Biochemist: The target is an acyl carrier protein from Kaistia, possibly just one domain of it: MNPFNRSGNIELARSVIAAALELPTEGVPADGTIETVPGWDSIGHVRIILAIETHRGERLPPEEMLRAIDVPSVAELLG

The starting antibody Fv, numbered sequentially along each chain, is: VH: EVKLEESGGGLVQPGGSMKLSCAASGFDLHLYALDWVRQSPEKGLEWVAEIFNSKKGGAIHYAESVKGRFTVSRDDSKSSVYLQMNSLRAEDTGIYYCSGPLFFYWGQGTLVTVSA VL: QVVLTQSPGIMSASPGEKVTITCSASSSVEGLYWFQQKPGTSPKLWIYSTSNLLSGVPARFRGSGSGTSYSLTISRMEAEDAATYYCQQQSETSETFGGGTKLEIK

Predicted complex (target, then binder):
């Protein structure tokens, strides 16, 4: 795995989550999680999923939606 | 695969008590809120209670119709959520579902019948 | 608390007809969810956040709306679409379901 690609996806994931939750990007640290990032409730989770689907151009099945629990997992889902 | 399985329903007299269980698997329960929803022919689907994950203080919200009579709890180590129902009334009769995360998954339901 | 009013309560449609089910909210909501339920089964999430079909939901379904007015549309009724449909809103402190719309095949 290319470390530069992993780092780029982390920053993209932070930006996606911040936009979805209406936070500044600094409010979403690289180790941020569904438990630690403010506003990551059910509505916020759906907004993050919608943003991932928009980026990928395809719908996520429910089991993938549940894997979006932190910045690294969102980065992985963004592909 | 995500799976929710309700249990504990049955026949109970008005004024009685009953405890329902929801066993969860296929996801990390401590990260998510789960909900109890009931269904009757008269009212259709009716939300009953929600218990949030432990990081949100385990916040609990109840429908007005059950406040003071029902208590929801969770045991993340057993991957389970519970609904303690006290002072049961005929209008509490219905199929009780455990649902979540995000209402994406539902159990099969457990029937509660409150009848004299 | 937000009250959701579904209309109609019951309706019939012939195969191939366009079906529209409405859901009105007593105050503005951020988005609406739709559930399909067939007799003897649990509800299934069908449309999330107003217009997004869950994976596996037929493309003939469409969700739309904003504010207080929302709808579920079936472009061309199929026999398998006969079911009860519930709308739902979600908030931080409560969830509310509509009263349901029973859709029957003629």
């Amino acid at each position: 795995m290319n470390p530069f690609n992993r780092s780029g996806n982390i920053e993209l994931a932070r930006s996606v989550i911040a936009a979805a939750l209406e936070l500044p990007t600094e409010g979403v640290p690289a180790d941020g999680t569904i438990e630690t990032v403010p506003g990551w409730d059910s509505i916020g989770h759906v907004r993050i999923i919608l943003a991932i689907e928009t980026h990928r151009g395809e719908r996520l099945p429910p089991e993938e939606m549940l894997r979006a629990i932190d910045v690294p997992s969102v980065a992985e889902l963004l592909g | 695969e995500v799976k929710l399985e309700e249990s504990g329903g049955g026949l109970v007299q008005p004024g009685g008590s009953m405890k329902l269980s929801c066993a969860a698997s296929g996801f990390d329960l401590h990260l998510y809120a789960l909900d109890w929803v009931r269904q009757s022919p008269e009212k259709g689907l009716e939300w009953v209670a929600e218990i949030f994950n432990s990081k949100k203080g385990g916040a609990i919200h109840y429908a007005e119709s059950v406040k003071g009579r029902f208590t929801v709890s969770r045991d993340d180590s057993k991957s389970s959520v519970y609904l303690q129902m006290n002072s049961l009334r005929a209008e509490d009769t219905g199929i009780y579902y455990c649902s979540g995360p995000l209402f994406f998954y539902w159990g099969q339901g457990t029937l509660v019948t409150v009848s004299a | 608390q937000v009250v959701l009013t579904q209309s109609p309560g019951i309706m019939s449609a012939s195969p191939g007809e366009k079906v529209t089910i409405t859901c009105s909210a007593s105050s503005s909501v951020e988005g609406l969810y739709w559930f399909q339920q067939k007799p003897g089964t649990s509800p299934k999430l069908w449309i999330y956040s107003t217009s997004n079909l869950l994976s596996g939901v037929p493309a003939r379904f469409r969700g739309s709306g904003s504010g207080t007015s929302y709808s579920l549309t079936i472009s061309r009724m199929e026999a398998e679409d006969a079911a009860t449909y519930y709308c739902q809103q979600q908030s931080e402190t409560s969830e509310t379901f509509g009263g349901g719309t029973k859709l029957e095949i003629k």

Structural biologist: Every structure and outcome here comes from a prediction model, and no binding has been measured.

Biochemist: What does light-chain Gln90→Thr do in the first round?

Structural biologist: Predicted affinity is essentially unchanged. The model cannot place the antibody reliably with either residue at this CDR-L3 position, so there are no contacts to compare. The starting design remains the baseline.

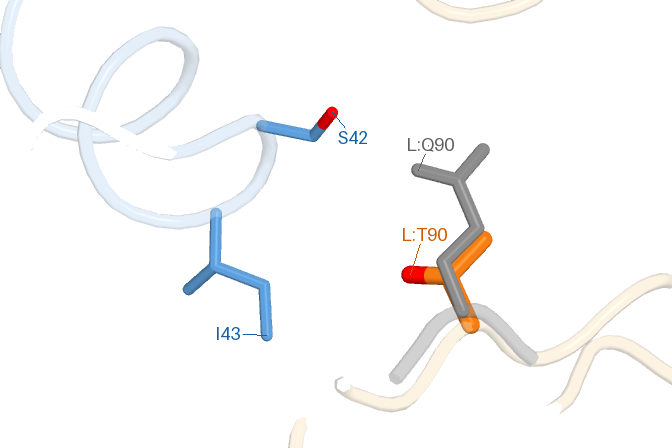
Light-chain Gln90→Thr with target Ser42 and Ile43, showing the old side chain in gray, the new in orange and target residues in blue. Dashes in these pictures mark polar contacts in a single prediction; a bond that most other predictions lack is treated as absent in the text.

Biochemist: And heavy-chain Pro101→Asn + light-chain Leu54→Ala?

Structural biologist: That pair is a predicted loss and is dropped. It removes nonpolar surface from CDR-H3 and CDR-L2, but the docking is still uncertain, so contacts cannot explain the result.

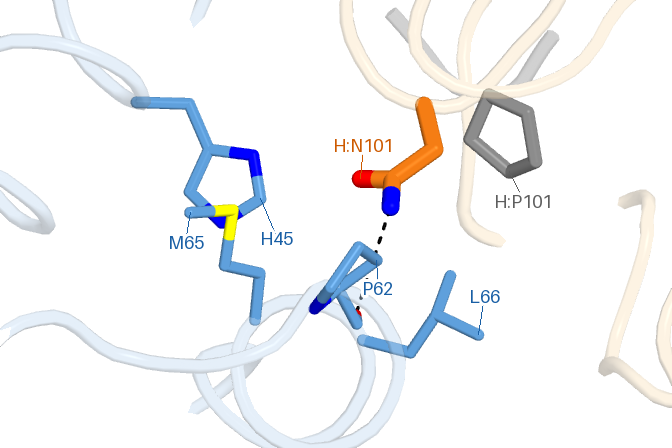
Heavy-chain Pro101→Asn with target His45, Pro62, Met65 and Leu66.

Biochemist: What about heavy-chain Phe104→Leu + light-chain Glu95→Arg?

Structural biologist: Predicted affinity is higher, making this the new baseline. A credible pose now appears, with CDR-H3's Leu104 against the target's helical Pro62, Met65 and Leu66, a nonpolar patch that plausibly suits a branched aliphatic side chain. Arg95, in CDR-L3, only grazes target Ser42. The substitutions came together, so neither can claim the credit.

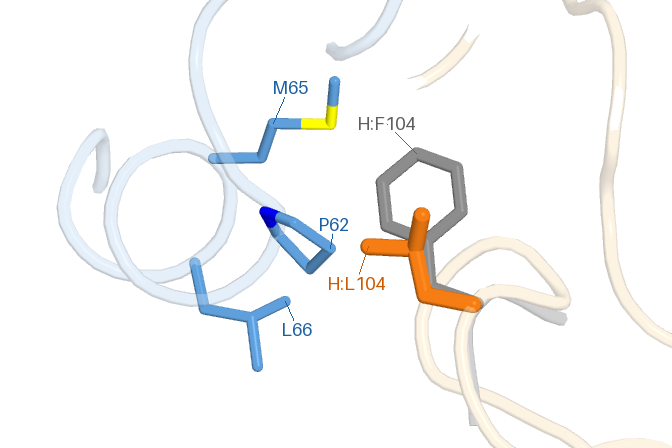
Heavy-chain Phe104→Leu with target Pro62, Met65 and Leu66.

Biochemist: How does heavy-chain Lys56→Asn fare, in CDR-H2?

Structural biologist: It is predicted to boost binding and is kept. Lysine merely brushed the target loop from Ile34 to Trp40, whereas asparagine hydrogen-bonds to the backbone of Ile34 and Trp40. Loops often leave backbone groups unpaired, and a short amide seems well suited to meeting them. Light-chain Tyr48 also settles against target Glu53.

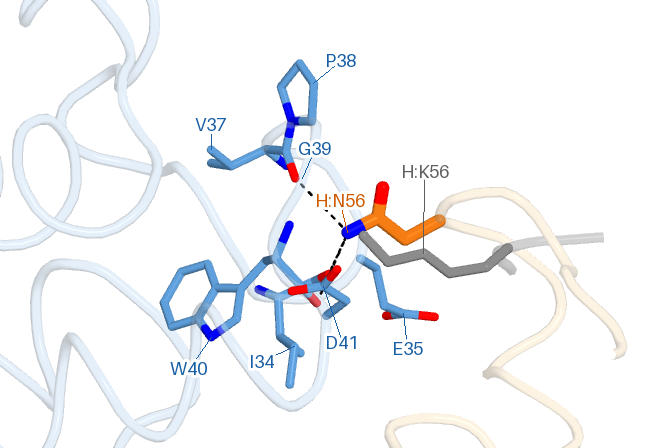
Heavy-chain Lys56→Asn with target Ile34, Val37, Gly39 and Trp40.

Biochemist: Then heavy-chain Lys55→Ala + light-chain Glu92→Ser?

Structural biologist: A predicted gain, and both join the baseline. Their own contacts hardly differ: CDR-H2 position 55 still rests on target Glu35, and CDR-L3 position 92 still skims target Ile43. Elsewhere, heavy-chain Tyr32 replaces heavy-chain Leu31 against target Ile69. Shedding two flexible, charged side chains may let the loops seat better, though their contributions cannot be separated.

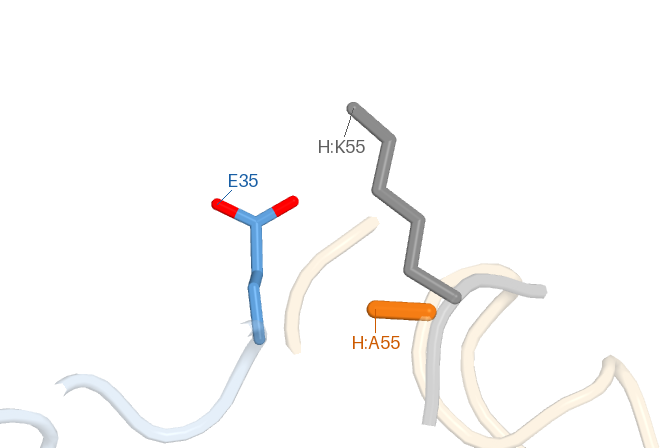
Heavy-chain Lys55→Ala with target Glu35.

Biochemist: What happens with light-chain Tyr33→Met?

Structural biologist: Predicted affinity is much lower, so tyrosine stays. This CDR-L1 residue touched target Val46 only lightly, and methionine makes no lasting contact. Heavy-chain Tyr32 also loses target Ile69, and heavy-chain Asn56 loses its bond to target Ile34. Such distant effects suggest that the ring helps position the whole binding surface.

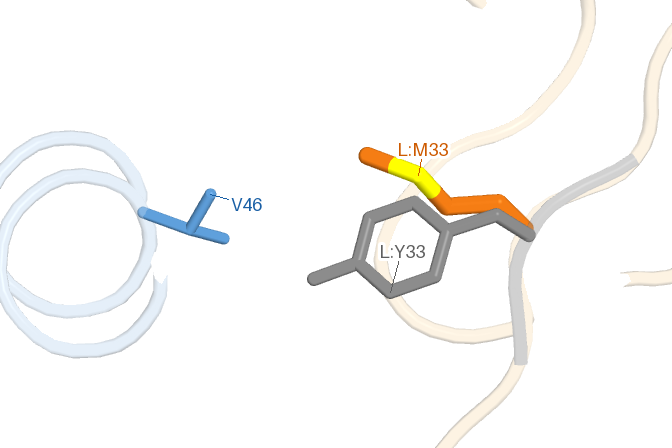
Light-chain Tyr33→Met with target Val46.

Biochemist: And heavy-chain Leu31→Ile, in CDR-H1?

Structural biologist: It makes no real difference to predicted binding and is not adopted. Leucine lies against target Ile34 and Glu35, isoleucine against Ile34 and Ile69. Either isomer apparently offers enough nonpolar surface.

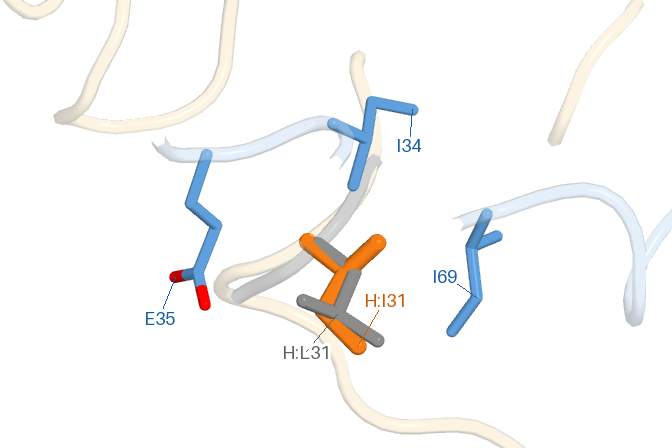
Heavy-chain Leu31→Ile with target Ile34, Glu35 and Ile69.

Biochemist: What does heavy-chain Asn56→Asp do?

Structural biologist: It is predicted to diminish binding, so the baseline holds. The backbone hydrogen bonds to target Ile34 and Trp40 give way to glancing contacts with Gly39, Trp40 and Asp41. Aspartate has asparagine's shape but cannot donate a hydrogen bond to a carbonyl, and its charge may be unwelcome beside target Asp41.

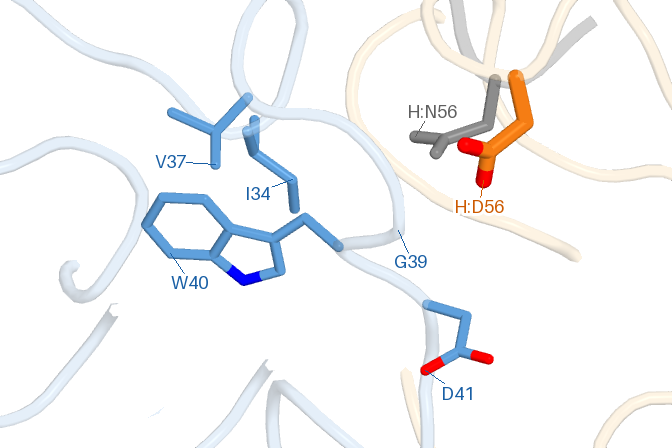
Heavy-chain Asn56→Asp with target Ile34, Gly39, Trp40 and Asp41.

Biochemist: How about heavy-chain His30→Ser?

Structural biologist: That gives a predicted loss and is set aside. Both residues only graze target Glu35 from CDR-H1, but the surroundings shift. Heavy-chain Tyr32 trades target Ile69 for His45, heavy-chain Leu31 picks up target Ile69, and light-chain Asn52 reaches target Leu50. Histidine may help shape its loop, though the contacts give no clear explanation.

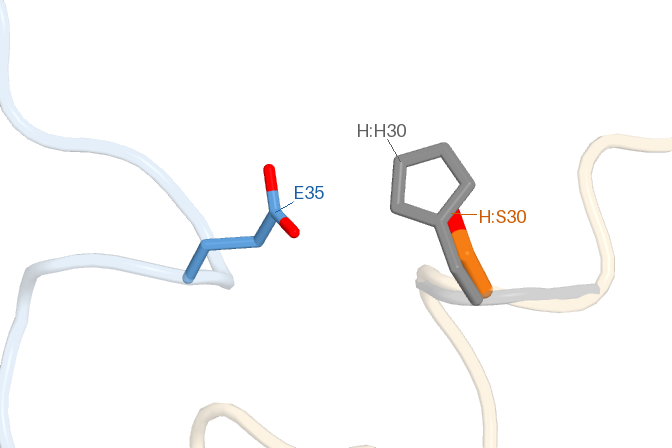
Heavy-chain His30→Ser with target Glu35.

Biochemist: And heavy-chain Asn56→Gly?

Structural biologist: Predicted affinity is lower, and asparagine is retained. With no side chain, glycine loses the bonds to the backbone of target Ile34 and Trp40, and heavy-chain Tyr32 slips off target Ile69. CDR-H2 probably needs a polar hold on this loop.

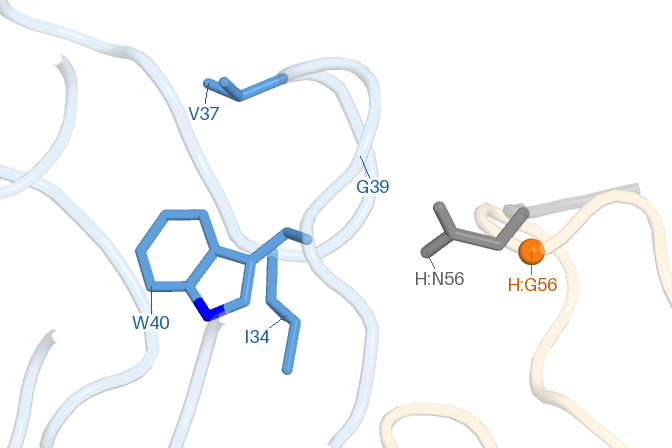
Heavy-chain Asn56→Gly with target Ile34, Val37, Gly39 and Trp40.

Biochemist: What comes of heavy-chain Phe52→Gln, also in CDR-H2?

Structural biologist: A predicted gain, which updates the baseline. Both side chains sit against target Asp41, and a polar amide is plausibly a better neighbor for a carboxylate than a phenyl ring is. Heavy-chain Asn56 gives up its bond to target Ile34 and now bonds to the backbone of Gly39 and Trp40.

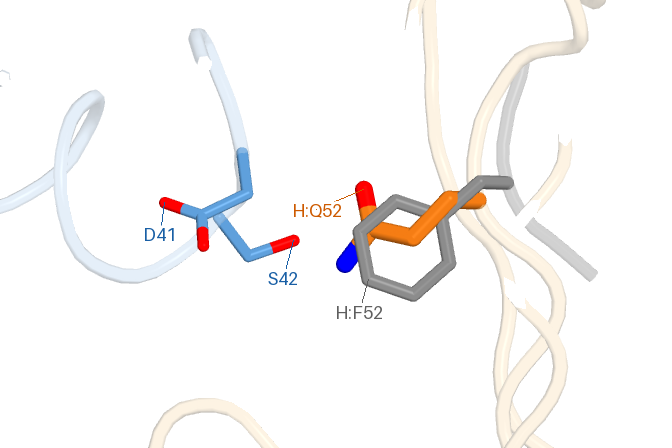
Heavy-chain Phe52→Gln with target Asp41 and Ser42.

Biochemist: Next, heavy-chain Asn56→Arg + heavy-chain Leu102→Ser?

Structural biologist: The pair brings a large predicted loss and is discarded. Arginine still bonds to the target backbone, though at Ile34 and Val37. In CDR-H3, leucine fitted against the target's helical Ser42 and His45, which serine scarcely reaches. Heavy-chain Tyr32 cedes target Ile69 to heavy-chain Leu31, and light-chain Asn52 stops leaning on target Arg59. Either the longer arginine or the lost leucine packing could be responsible.

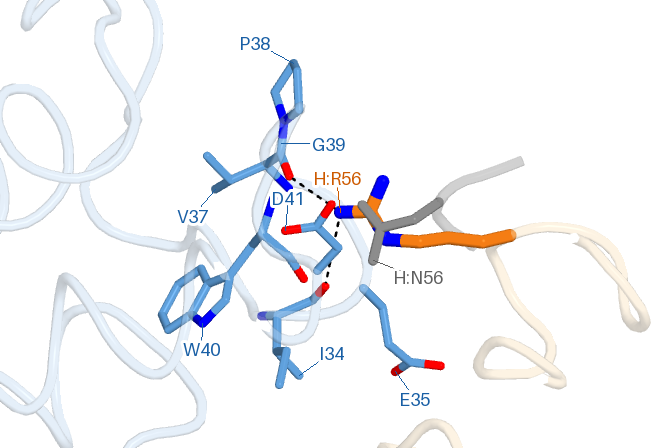
Heavy-chain Asn56→Arg with target Ile34, Val37, Gly39 and Trp40.

Biochemist: And heavy-chain Phe27→Val + heavy-chain Asn56→Ser?

Structural biologist: Predicted affinity stays about level, so the baseline stands. Position 27, in CDR-H1, has no consistent target contact either way. Ser56 loses asparagine's backbone bonds, but heavy-chain Asn53 now bonds to the backbone of target Trp40. That may compensate, suggesting that the hold on this loop matters more than which residue supplies it.

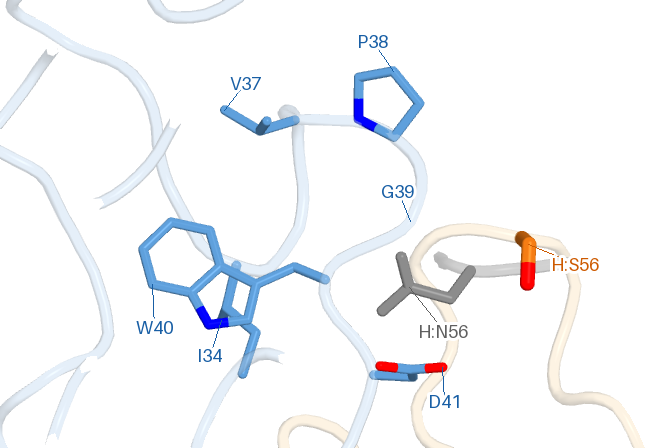
Heavy-chain Asn56→Ser with target Gly39, Trp40 and Asp41.

Biochemist: What about heavy-chain Gln52→Arg + heavy-chain Pro101→Ile?

Structural biologist: Together they are predicted to diminish binding sharply, and neither is kept. Position 52 still meets target Asp41, with no salt bridge appearing, and position 101 still meets target Leu66. Heavy-chain Leu102 even adds target Val46, so the contacts don't explain the loss. Proline may brace CDR-H3, or arginine may be too bulky.

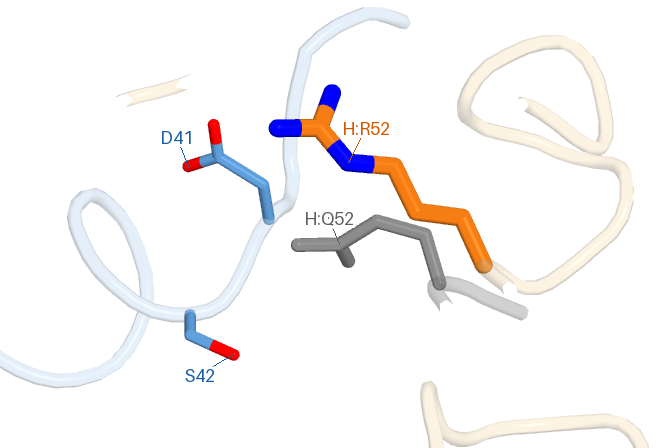
Heavy-chain Gln52→Arg with target Asp41 and Ser42.

Biochemist: How does light-chain Gln90→Met turn out?

Structural biologist: Predicted affinity is higher, and methionine enters the baseline. Glutamine only brushed target Ile43, whereas methionine nestles against Ser42, and light-chain Glu30 gains contact with target Ile43. A flexible, nonpolar side chain probably fits the start of this helix without the cost of burying an amide.

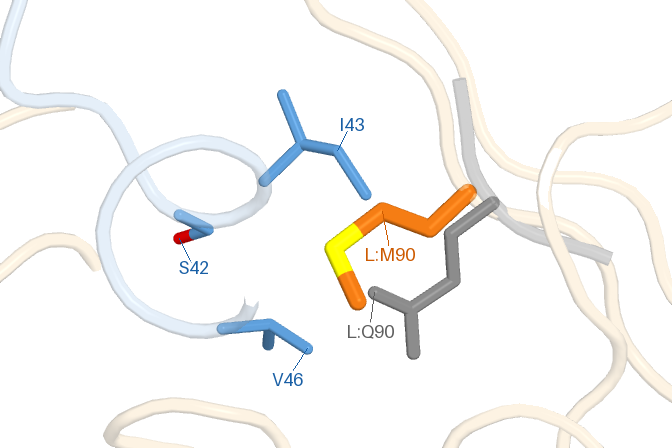
Light-chain Gln90→Met with target Ser42, Ile43 and Val46.

Biochemist: Then light-chain Leu54→Val + light-chain Met90→Thr?

Structural biologist: That is a large predicted loss, so both are rejected. Valine gives up leucine's light contact with target Pro62 and Met65, and threonine leaves target Ser42, just skimming Ile43. Light-chain Glu30 loses target Ile43, and heavy-chain Tyr32 loses target Ile69. Both replacements are shorter and may lack reach, but the blame cannot be divided.

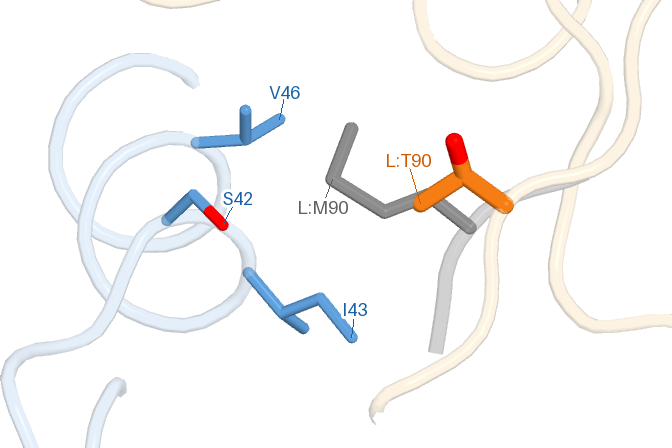
Light-chain Met90→Thr with target Ser42, Ile43 and Val46.

Biochemist: And light-chain Ser51→Gly + light-chain Ser55→Ala, in CDR-L2?

Structural biologist: Predicted binding hardly moves, and the baseline is unchanged. Position 51 loses its backbone hydrogen bond to target Arg59, and light-chain Asn52 lets go of that arginine too, but the backbone of light-chain Leu53 bonds to it instead, perhaps offsetting them. Position 55 merely shifts a faint contact from target Pro62 to Pro61.

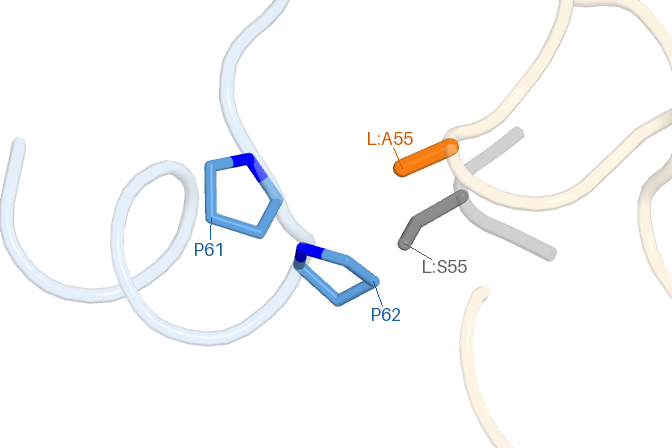
Light-chain Ser55→Ala with target Pro61 and Pro62.

Biochemist: What does light-chain Tyr33→Phe do?

Structural biologist: Predicted affinity is about the same, so tyrosine remains. Phenylalanine sits more firmly on target Val46, and heavy-chain Leu31 gains target Ile69, while light-chain Glu30 loses target Ile43. Set beside the methionine result, this suggests that the ring matters and the hydroxyl is dispensable.

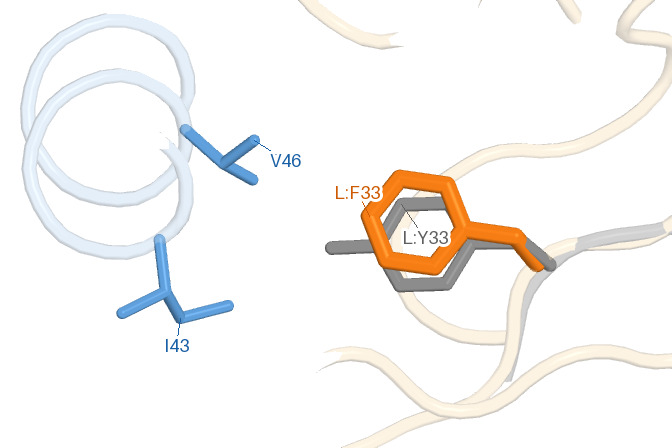
Light-chain Tyr33→Phe with target Ile43 and Val46.

Biochemist: Which design comes out best overall?

Structural biologist: The baseline carrying heavy-chain Phe52→Gln + Lys55→Ala + Lys56→Asn + Phe104→Leu and light-chain Gln90→Met + Glu92→Ser + Glu95→Arg. Its predicted affinity is far higher than the starting design's, and its interface is modelled with confidence.

Its sequence is: VH: EVKLEESGGGLVQPGGSMKLSCAASGFDLHLYALDWVRQSPEKGLEWVAEIQNSANGGAIHYAESVKGRFTVSRDDSKSSVYLQMNSLRAEDTGIYYCSGPLFLYWGQGTLVTVSA VL: QVVLTQSPGIMSASPGEKVTITCSASSSVEGLYWFQQKPGTSPKLWIYSTSNLLSGVPARFRGSGSGTSYSLTISRMEAEDAATYYCQQMSSTSRTFGGGTKLEIK

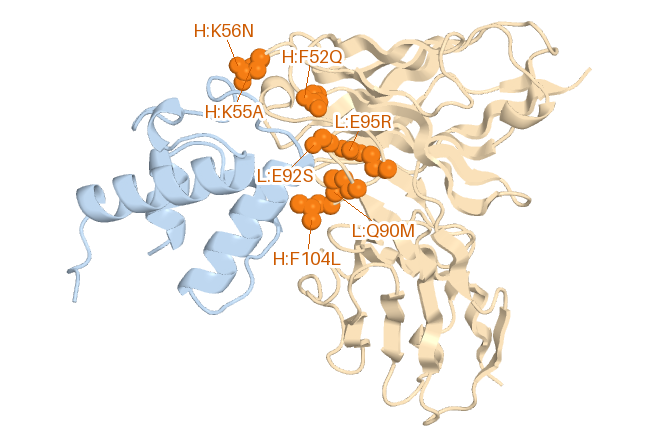
The final complex, with the target in pale blue, the binder in pale orange and side chains that differ from the start as orange spheres.

Biochemist: So what does this target want from a binder?

Structural biologist: The predictions favor nonpolar side chains against its helices. Heavy-chain Pro101 and Leu104 cover target Pro62, Met65 and Leu66, heavy-chain Leu102 meets target Ser42 and His45, and light-chain Met90 also meets target Ser42. Heavy-chain Tyr32 lies against target Leu66 and Ile69 and bonds to the Leu66 backbone; every round that breaks its Ile69 contact is a predicted loss. Light-chain Tyr48, a framework residue, spans target Leu50, Glu53 and Met65, hydrogen-bonding to Glu53.

Along the target's loop from Ile34 to Asp41, they favor leucine or isoleucine at heavy-chain 31 and neutral polar groups nearby: glutamine at heavy-chain 52 and a CDR-H2 asparagine that can reach the backbone. Light-chain Ser92 hydrogen-bonds to target Asp41, light-chain Glu30 forms a salt bridge with target Arg47, and light-chain Ser51 and Asn52 hold target Arg59.

They disfavor aspartate, glycine or lysine at heavy-chain 56, serine at heavy-chain 30, and losing the ring at light-chain 33. With less certainty, since these changes came in pairs, they also argue against arginine at heavy-chain 52 or 56, replacing heavy-chain Pro101, and shortening heavy-chain Leu102 or light-chain Leu54 and Met90.